# Antibody swaps against the charged, greasy face of a nucleotidyltransferase domain

The target was a nucleotidyltransferase domain-containing protein from Fusobacteriaceae, and the binder was an antibody Fv. The site posed a mixed chemical problem. Three acids, Asp39, Asp41 and Asp71, lay near the nonpolar side chains of Phe26, Ile73 and Ile90. Ile53, Met56 and Ile60 offered more greasy surface, but beside them stood the basic Arg57 and Lys61. A binder therefore had to bury nonpolar surface while answering charges of both signs.

Residues marked H: or L: belong to the binder's heavy or light chain; those without a prefix belong to the target. Numbering is sequential along each chain. All structures and binding outcomes in this document are computational predictions, not laboratory measurements.

Target sequence: MINLNKLEEAKNRLVKEFSPKKIYIFGSYAWGEPNEDSDLDIMVLTKDCKNKIIEMRRGIKALRGIGFPKDIIVESEMEFKKNSKIENRIESDILERGYLIYENTN

Starting binder: VH: QVQLVQSGAEVKKPGSSVKVSCKASGYTFNRLIINWVRQAPGQGLEWIGQIKVADDETNYNAKFQGRVTITVDKSTTTAYMELSSLRSEDTAVYFCAGGPRYLPFNLLRYWGQGTTVTVSS VL: DIQMTQSPSSLSASVGDRVTITCKASQDIDSLLAWYQQKPGKAPKFLIYYADILYWGVPDRFSGSGSGTDFTLTISSLQPEDFATYFCQQILQLPLTFGQGTKLEIK

Predicted complex (target, then binder):
């Protein structure tokens, strides 16, 4: 199980790496019953995201050695907003039931 | 984590059909893409098709077009693959495999244990 | 359809050896390649995705590299549990296609 200290460290590393607009937790840690094998599912919202796989690699490298299983998705705020209006998209679940752990308050 | 559990081994005659089940658990079923992959004895892996659970969108390998049907039952979180007009060459282990739809491209992260289908006279 | 060609088809090695398995795509697939390990009588096990990202729980002795058409799986120091068949797979487009496999055997 991930503890609050590891979650805070993950947040801080991702903020440093991406300078994001928002970071959400989704999946079992946000709206389910996590166990020791559960991934921490993370959505990072940035101003621009031209290649999701490249940005996912950045996130995975930033969290190297963090000591828990994770999935990292990076999207632009614009893409997230558009997709959150589509039924059966994970973005709509995140907007409804996700756990916001960081927001840039310009 | 996603866990995929398949139905048991089947012995079939040429010309008949087989329907293999794949029960998913450990994640929201509507957020999965379920693929079917087979492996003939001593051979490599061959992709049969997939279903995007949320909208029932199917895609089939042209080799199997017209003989394969992939479906889901959302109430039991179970996917099915039915292969008709069986031939001896269809003897193989049939796997369901897949992962979360939100990941880019066609990842086969989770695998069922396999179902042996033997086609013989 | 995108053809995936692995080499070698089989390889004998000893515990502690460094081994390299290659995979070639018939067209540019960017970094959209996965690697799997399969032991006899078992389902394939997901190892590496997007060419070079290790799945959680995969030992650090495994690494992937490459882009475009040429890809490599490396095991830096073989362990007894690593003797298996390894498959590459392009994830770019349907139909999904796999390499023919590389059987890694104990010497």
């Amino acid at each position: 199980m991930i503890n609050l200290n590891k979650l805070e460290e993950a947040k801080n590393r991702l903020v440093k790496e991406f300078s994001p607009k928002k970071i959400y937790i989704f999946g079992s840690y946000a709206w389910g019953e996590p166990n020791e094998d559960s991934d921490l599912d993370i959505m990072v919202l940035t101003k621009d995201c031209k290649n999701k796989i490249i940005e996912m690699r950045r996130g995975i490298k930033a969290l190297r050695g963090i000591g828990f299983p994770k999935d990292i998705i990076v999207e632009s705020e614009m893409e997230f907003k558009k997709n959150s209006k589509i039924e059966n998209r994970i973005e709509s679940d995140i907007l409804e039931r996700g756990y916001l752990i960081y927001e840039n308050t310009n | 984590q996603v866990q995929l559990v398949q139905s048991g081994a089947e012995v079939k005659k040429p010309g008949s059909s087989v329907k293999v089940s794949c029960k998913a658990s450990g994640y929201t079923f509507n957020r999965l893409i379920i693929n079917w992959v087979r492996q003939a004895p001593g051979q490599g892996l061959e992709w049969i098709g997939q279903i995007k659970v949320a909208d029932d969108e199917t895609n089939y390998n042209a080799k199997f077009q017209g003989r394969v049907t992939i479906t889901v039952d959302k109430s039991t979180t179970t996917a099915y693959m039915e292969l008709s007009s069986l031939r001896s060459e269809d003897t193989a282990v049939y796997f369901c495999a897949g992962g979360p739809r939100y990941l880019p491209f066609n990842l086969l992260r989770y695998w069922g244990q396999g179902t042996t289908v033997t086609v013989s006279s | 359809d995108i053809q995936m060609t692995q080499s070698p088809s089989s390889l004998s090695a000893s515990v502690g050896d460094r081994v390299t398995i290659t995979c070639k795509a018939s067209q540019d697939i960017d970094s959209l390649l996965a690697w799997y390990q399969q032991k006899p009588g078992k389902a394939p096990k997901f190892l590496i995705y997007y060419a070079d990202i290790l799945y959680w729980g995969v030992p650090d002795r495994f690494s992937g590299s490459g882009s475009g058409t040429d890809f490599t799986l490396t095991i830096s120091s073989l362990q007894p549990e690593d003797f298996a068949t390894y498959f590459c797979q392009q994830i770019l487009q349907l139909p999904l296609t796999f390499g023919q496999g590389t059987k890694l055997e104990i010497k």

In the starting model, H:Tyr102 packed on Phe26, Ile73 and Ile90 and hydrogen-bonded to Asp71. On the light chain, L:Tyr50 packed on Ile53 and Met56, L:Asp52 formed a salt bridge with Arg57, and L:Trp56 covered Gly67, Phe68 and Pro69.

## 1. H:P100K and L:L32I

H:Pro100, in CDR-H3, made no steady contact with the target. L:Leu32, in CDR-L1, only grazed Ile53. The double mutant was superior by the score, and both swaps were carried into the running best. H:Lys100 formed salt bridges with Asp39, Asp41 and Asp71, while L:Ile32 still just grazed Ile53. The H:Tyr102 hydrogen bond moved from Asp71 to Asp41. A positive charge among three acids probably helped, though the swaps were not tested apart.

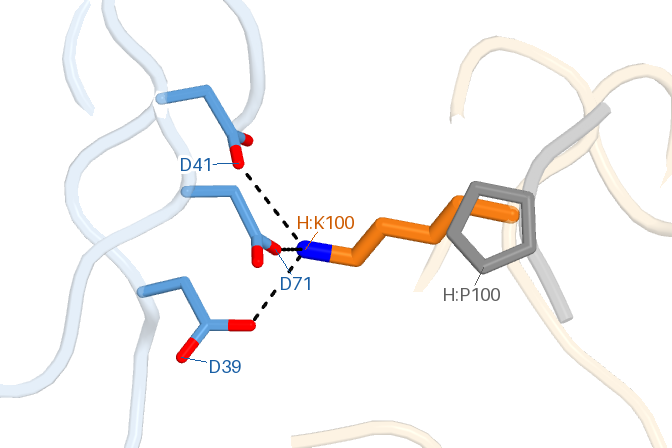
H:P100K near Asp39, Asp41 and Asp71, with the old side chain in gray, the new one in orange and target residues in blue. Only one of the repeated predictions is pictured each time, with dashes for its possible hydrogen bonds; a bond that most other predictions lack is treated as absent in the text.

## 2. H:Y27V, H:R109G, L:S31Y and L:Y49G

H:Tyr27 in CDR-H1 brushed Asp41, and H:Arg109 in CDR-H3 held a salt bridge with Asp71. L:Ser31 in CDR-L1 hydrogen-bonded to Arg57, and the framework residue L:Tyr49 lightly touched Met56, Ile60 and Asp71. This mutant was far inferior by the score, so the running best stood. L:Tyr31 packed on Ile53 and Arg57, but the other three new residues had no steady contact. Losing the arginine's charge opposite Asp71 may have contributed; four simultaneous swaps leave the blame unassigned.

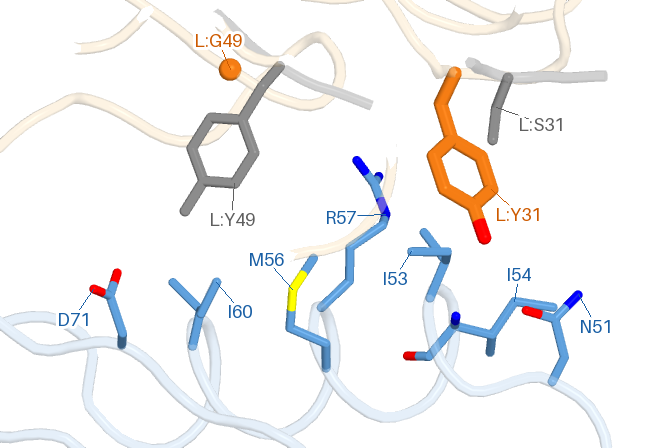
L:S31Y and L:Y49G, shown with target residues including Ile53, Met56, Arg57 and Ile60.

## 3. H:Y102P, H:L103F, L:S31A and L:Y50F

In the running best, H:Tyr102 packed on Phe26, Asp71, Ile73 and Ile90 and hydrogen-bonded to Asp41. Its neighbor H:Leu103 packed on Asp71. L:Ser31 hydrogen-bonded to Arg57, and L:Tyr50 in CDR-L2 packed on Ile53 and Met56 while its backbone hydrogen-bonded to Arg57. By the score, the mutant was inferior and was not kept. H:Pro102 retained only Ile73 and Ile90, whereas H:Phe103 reached Met56, Asp71 and Ile73. L:Ala31 packed on Arg57; L:Phe50 kept its backbone bond and added packing on Arg57 and Ile60. One plausible cost was at H:102, where proline has neither an aromatic ring nor a hydroxyl.

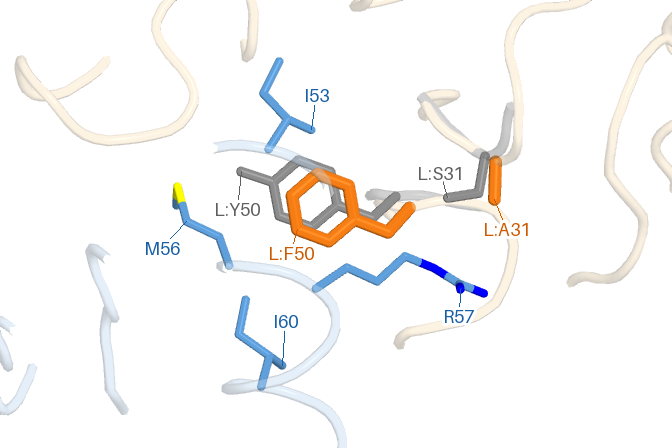
L:Y50F and L:S31A near Ile53, Met56, Arg57 and Ile60, with the old binder laid onto the new pose.

## 4. L:I32D

L:Ile32 sat in CDR-L1 and just grazed Ile53. This single swap proved far inferior by the score, leaving the running best unchanged. L:Asp32 made no steady contact, and nearby interactions thinned: H:Phe105 no longer packed on Ile53, and L:Ser31 lost its hydrogen bond to Arg57. A likely reason is that a negative charge suited the nonpolar surroundings of Ile53 poorly.

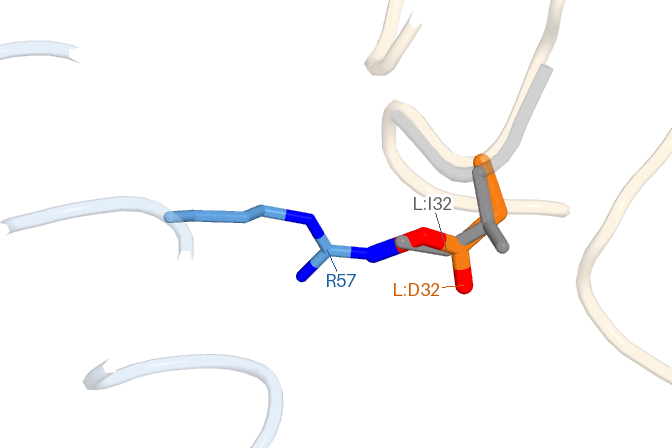
L:I32D near Arg57, with the old binder laid onto the new pose.

## 5. L:Y49K and L:I53F

L:Tyr49 brushed Met56, Ile60 and Asp71 from the framework, while L:Ile53 in CDR-L2 packed on Arg57 and Ile60. The pair came out far inferior by the score and was dropped. L:Lys49 gained salt bridges with Asp39 and Asp71 and a hydrogen bond to the backbone of Lys70, and L:Phe53 packed on Lys70. But the whole binder shifted, and the backbone bond from L:Tyr50 to Arg57 disappeared. The new charge pairs apparently did not repay what the shift cost.

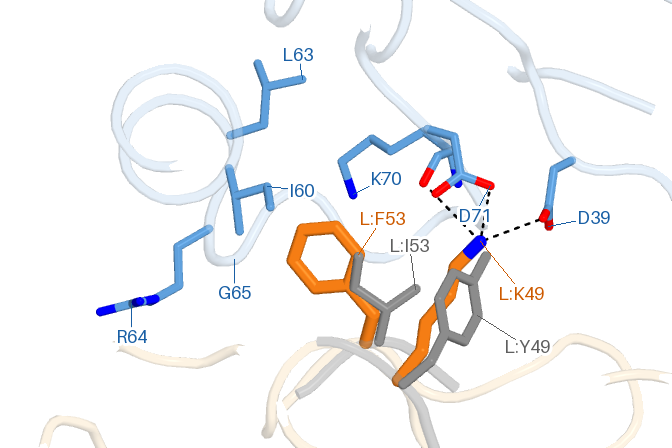
L:I53F and L:Y49K near Asp39, Ile60, Lys70 and Asp71, with the old binder laid onto the new pose.

## 6. H:R31I, H:Y102L, H:Y110N and L:Y50F

H:Arg31 in CDR-H1 packed on Asn88 and formed a salt bridge with Asp93. H:Tyr102 had its packing on Phe26, Asp71, Ile73 and Ile90 and its bond to Asp41. H:Tyr110 only grazed Asp39, and L:Tyr50 packed on Ile53 and Met56 with its backbone bonded to Arg57. The score placed this mutant as inferior, and none of its swaps was kept. H:Ile31 packed on Ile90, H:Leu102 reached only Ile73, and H:Asn110 touched nothing steadily. L:Phe50 packed on Met56, Arg57 and Ile60 and kept the backbone bond. Isoleucine cannot pair with Asp93, nor can leucine replace tyrosine's hydrogen bond; either loss may have mattered.

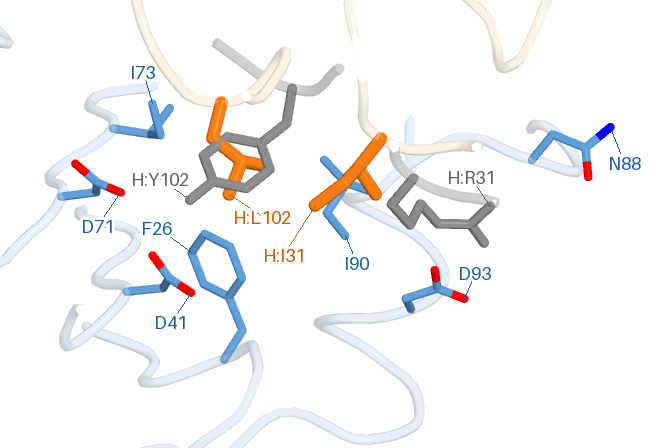
H:Y102L and H:R31I near Phe26, Asp41, Ile73, Ile90 and Asp93.

## 7. H:Y102K

This mutant changed H:Tyr102 alone, the CDR-H3 residue that packed on Phe26, Asp71, Ile73 and Ile90 and hydrogen-bonded to Asp41. It was far inferior by the score, and tyrosine stayed. H:Lys102 packed on Ile73 and formed salt bridges with Glu75 and Glu91, but it also lay close to the like-charged Lys52. The new charge pairs probably could not make up for the lost aromatic packing.

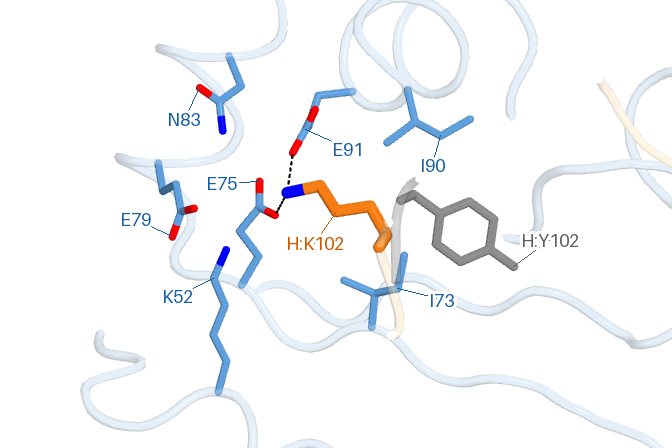
H:Y102K near Lys52, Ile73, Glu75, Ile90 and Glu91.

## 8. H:Y102V, L:Y50D, L:D52V and L:W56I

Four anchors changed at once. H:Tyr102 and L:Tyr50 had the contacts already described. L:Asp52 packed on Arg57 and formed a salt bridge with it, and L:Trp56 packed on Gly67, Phe68 and Pro69. The result was far inferior by the score, so all four originals remained. The model did not settle on a trustworthy placement, so no new contacts can be read from it. Removing two aromatic side chains in CDR-L2 and the acid facing Arg57 may have weakened the predicted interface, but the shares cannot be divided.

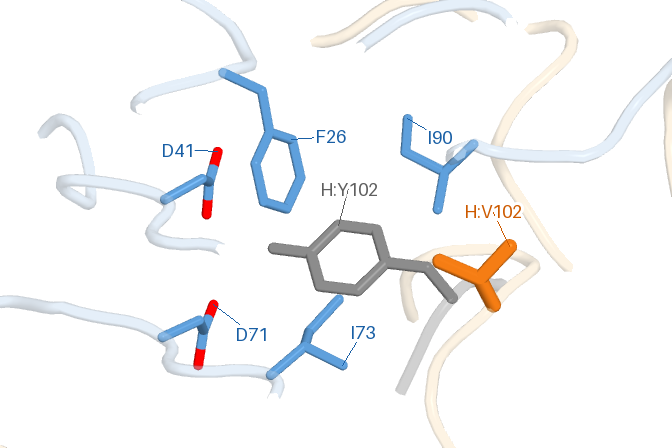
H:Y102V near Phe26, Asp41, Asp71, Ile73 and Ile90, with the variant laid onto the earlier design's pose.

## 9. L:S31L

L:Ser31, in CDR-L1, hydrogen-bonded to Arg57. Replacing it with leucine, and changing nothing else, gave a mutant that was superior by the score; L:Leu31 entered the running best. The hydrogen bond gave way to packing on Arg57. Elsewhere, H:Arg31 now packed on Ile90 and H:Pro104 on Lys52 and Ile53, although L:Tyr50 lost its packing on Met56. Leucine's larger nonpolar surface likely served better here than serine's small polar group.

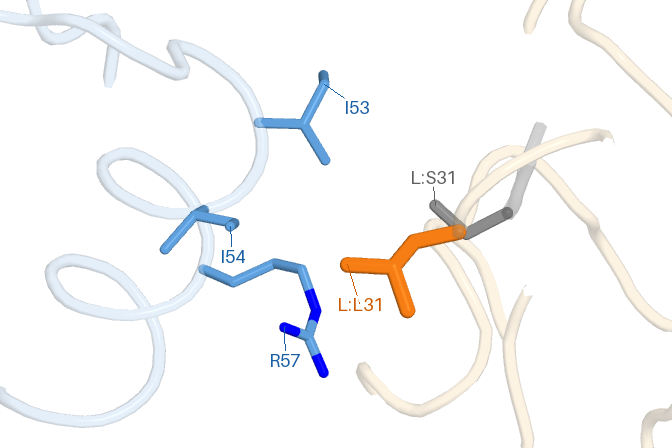
L:S31L near Ile53, Ile54 and Arg57.

## 10. H:R31S and L:D52I

H:Arg31 now hydrogen-bonded to the backbone of Asn88, packed on Ile90 and formed a salt bridge with Asp93. L:Asp52 paired with both Arg57 and Lys61. Scored together, the two swaps were far inferior, and neither was adopted. H:Ser31 had no steady contact, while L:Ile52 merely packed on Arg57. Both replacements were uncharged, so the lost salt bridges offer a reasonable joint explanation.

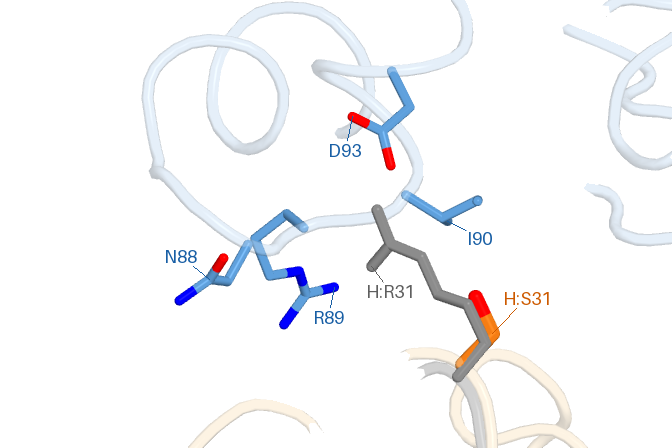
H:R31S near Asn88, Ile90 and Asp93.

## 11. H:R101G

H:Arg101 sat in CDR-H3 but had no steady contact with the target. Its glycine mutant was level with the running best by the score, and the arginine was retained. H:Gly101 likewise touched nothing steadily, which fits a position with little direct role in the modelled interface.

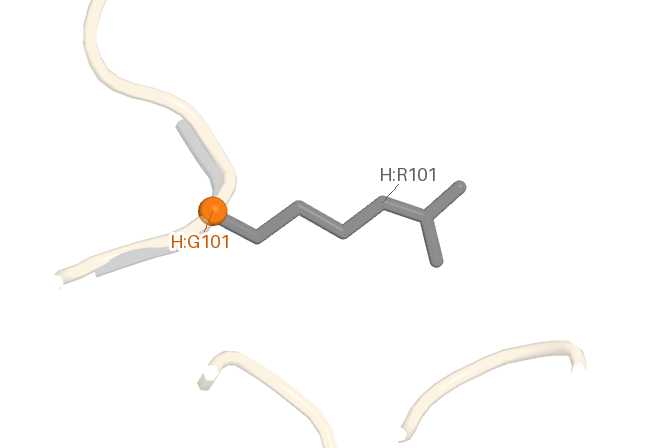
H:R101G, with no target residue close enough to be drawn.

## 12. H:K100I and H:F105I

H:Lys100 bridged Asp39, Asp41 and Asp71, and H:Phe105, also in CDR-H3, packed on Ile53. With both turned to isoleucine, the mutant was far inferior by the score and was set aside. Neither new side chain made a steady contact. Isoleucine has no charge to offer the three acids, a probable source of the loss, though the H:105 swap could have added to it.

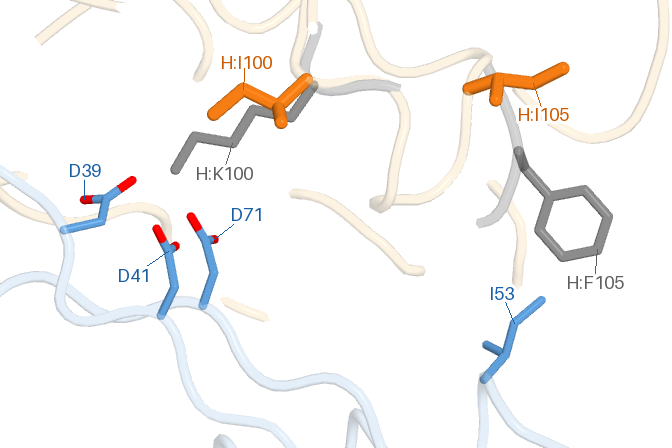
H:K100I and H:F105I near Asp39, Asp41, Ile53 and Asp71.

## 13. H:A54G, H:Y102W, H:Y110N and L:I53E

H:Ala54 in CDR-H2 grazed Asn88, and H:Tyr110 grazed Asp39. H:Tyr102 packed on Phe26, Ile73 and Ile90 with its bond to Asp41, and L:Ile53 packed on Arg57, Ile60 and Lys61. This combination was inferior by the score, and the running best held. H:Trp102 packed widely, on Phe26, Asp41, Asp71, Ile73 and Ile90, but without the hydrogen bond. L:Glu53 kept Ile60 and gained a salt bridge with Arg64, H:Gly54 still grazed Asn88, and H:Asn110 had no steady contact. The missing bond to Asp41 may have counted, but the swaps cannot be separated.

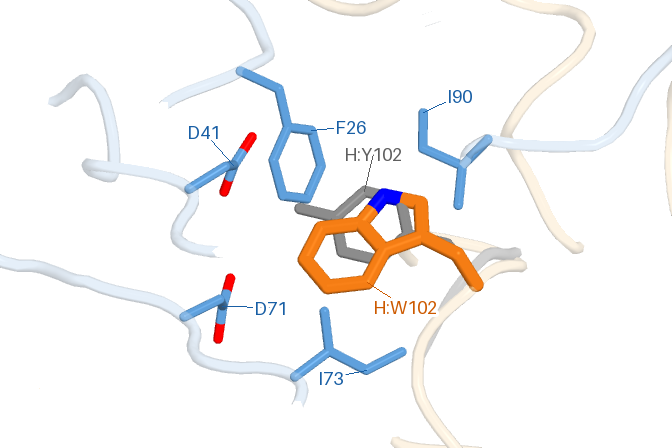
H:Y102W near Phe26, Asp41, Asp71, Ile73 and Ile90.

## 14. H:I33T, H:F105G, H:L107H and L:L92K

Only one of these four residues touched the target: H:Phe105 packed on Ile53. H:Ile33 in CDR-H1, H:Leu107 in CDR-H3 and L:Leu92 in CDR-L3 had no steady contact. The mutant was superior by the score, and all four swaps joined the running best. None of the new residues touched the target steadily, and the only listed gain was H:Ala54 packing on Asn88. The contacts do not explain the improvement.

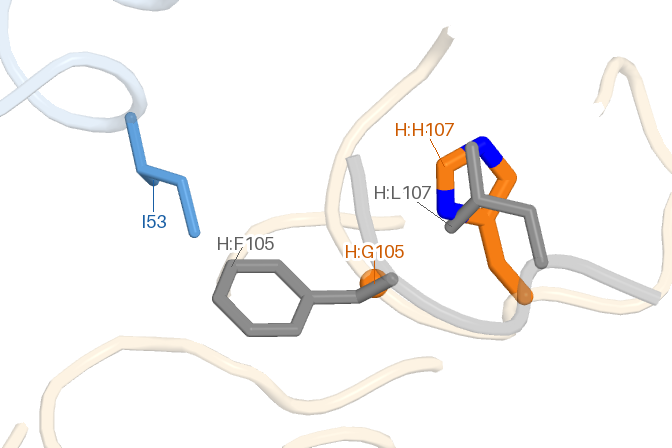
H:F105G and H:L107H near Ile53.

## 15. H:R101G and L:A51G

Neither H:Arg101 nor L:Ala51, in CDR-L2, made steady contact with the target. By the score, the double mutant was on a par with the running best, which stayed as it was. Both glycines were also without contacts. H:Ala54 lost its packing on Asn88 and H:Leu103 its packing on Asp71, evidently without much effect on the ranking.

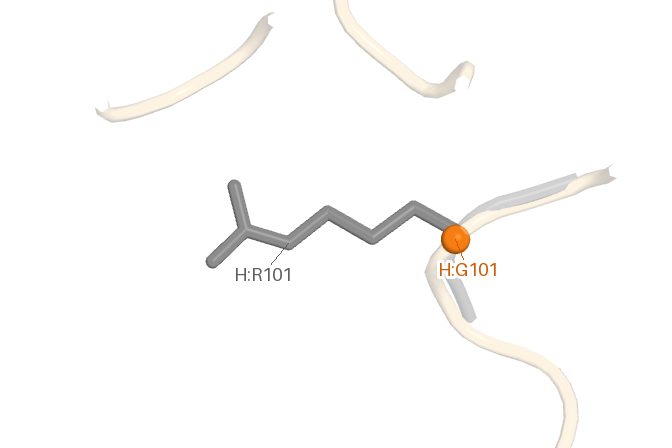
H:R101G, with no target residue close enough to be drawn.

## 16. H:Y102F, H:Y110G, L:L31I and L:Y49L

H:Tyr102 packed on Phe26, Ile73 and Ile90 and hydrogen-bonded to Asp41, while H:Tyr110 grazed Asp39. L:Leu31 packed on Arg57 and L:Tyr49 on Ile60. The mutant was far inferior by the score and went no further. H:Phe102 kept all three packing partners but, lacking a hydroxyl, lost the bond to Asp41. L:Ile31 packed on Ile53 and Arg57, L:Leu49 only grazed Met56, and H:Gly110 had no steady contact. The lost hydrogen bond may be part of the answer, but the other swaps could also have contributed.

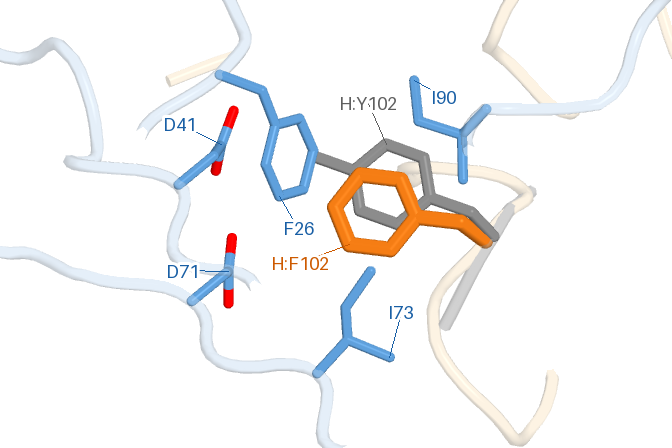
H:Y102F near Phe26, Asp41, Asp71, Ile73 and Ile90.

## The overall best

The best design was the one reached with H:I33T, H:F105G, H:L107H and L:L92K, added to H:P100K, L:L32I and L:S31L. It was far superior to the starting binder by the score, with a confidently predicted interface.

Final binder: VH: QVQLVQSGAEVKKPGSSVKVSCKASGYTFNRLTINWVRQAPGQGLEWIGQIKVADDETNYNAKFQGRVTITVDKSTTTAYMELSSLRSEDTAVYFCAGGKRYLPGNHLRYWGQGTTVTVSS VL: DIQMTQSPSSLSASVGDRVTITCKASQDIDLILAWYQQKPGKAPKFLIYYADILYWGVPDRFSGSGSGTDFTLTISSLQPEDFATYFCQQIKQLPLTFGQGTKLEIK

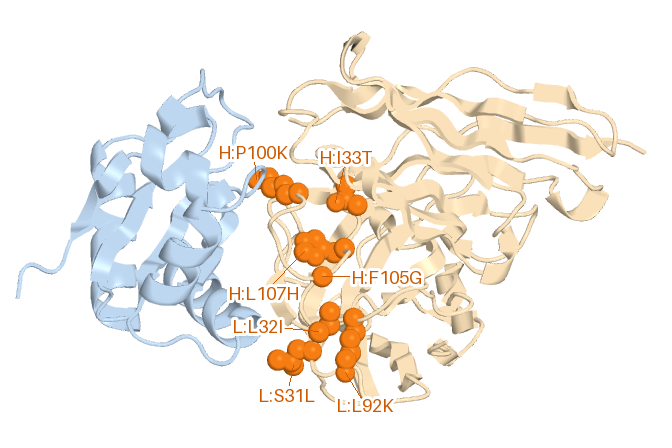
The whole final complex, with the target in pale blue, the binder in pale orange and the side chains that differ from the start as orange spheres.

## What this target wants from a binder

The predictions favored positive charge opposite the acids. Lysine at H:100 bridged Asp39, Asp41 and Asp71, and arginines at H:109 and H:31 paired with Asp71 and Asp93. Every mutant that removed one of these charges ranked lower, though always alongside other swaps.

At H:102, they favored tyrosine, which combined aromatic packing on Phe26, Ile73 and Ile90 with a hydrogen bond to Asp41. Proline, leucine, lysine, valine, tryptophan and phenylalanine all ranked lower there. Only lysine was tested alone, so it gives the clearest warning.

On the light chain, leucine at L:31 was favored over serine in a clean comparison. L:32 called for a nonpolar side chain, and a negative charge there is best avoided. Aspartate at L:52 suited Arg57 and Lys61. Tyrosines at L:49 and L:50, isoleucine at L:53 and tryptophan at L:56 supplied packing, but their replacements were tested only in company, so the case for each is weaker.

H:101 appeared free to vary, since glycine there changed little. Glycine at H:105 was tolerated within a successful group, so phenylalanine's packing on Ile53 seemed dispensable in that setting. More broadly, the predictions favored keeping the established anchors over trading them for new salt bridges elsewhere.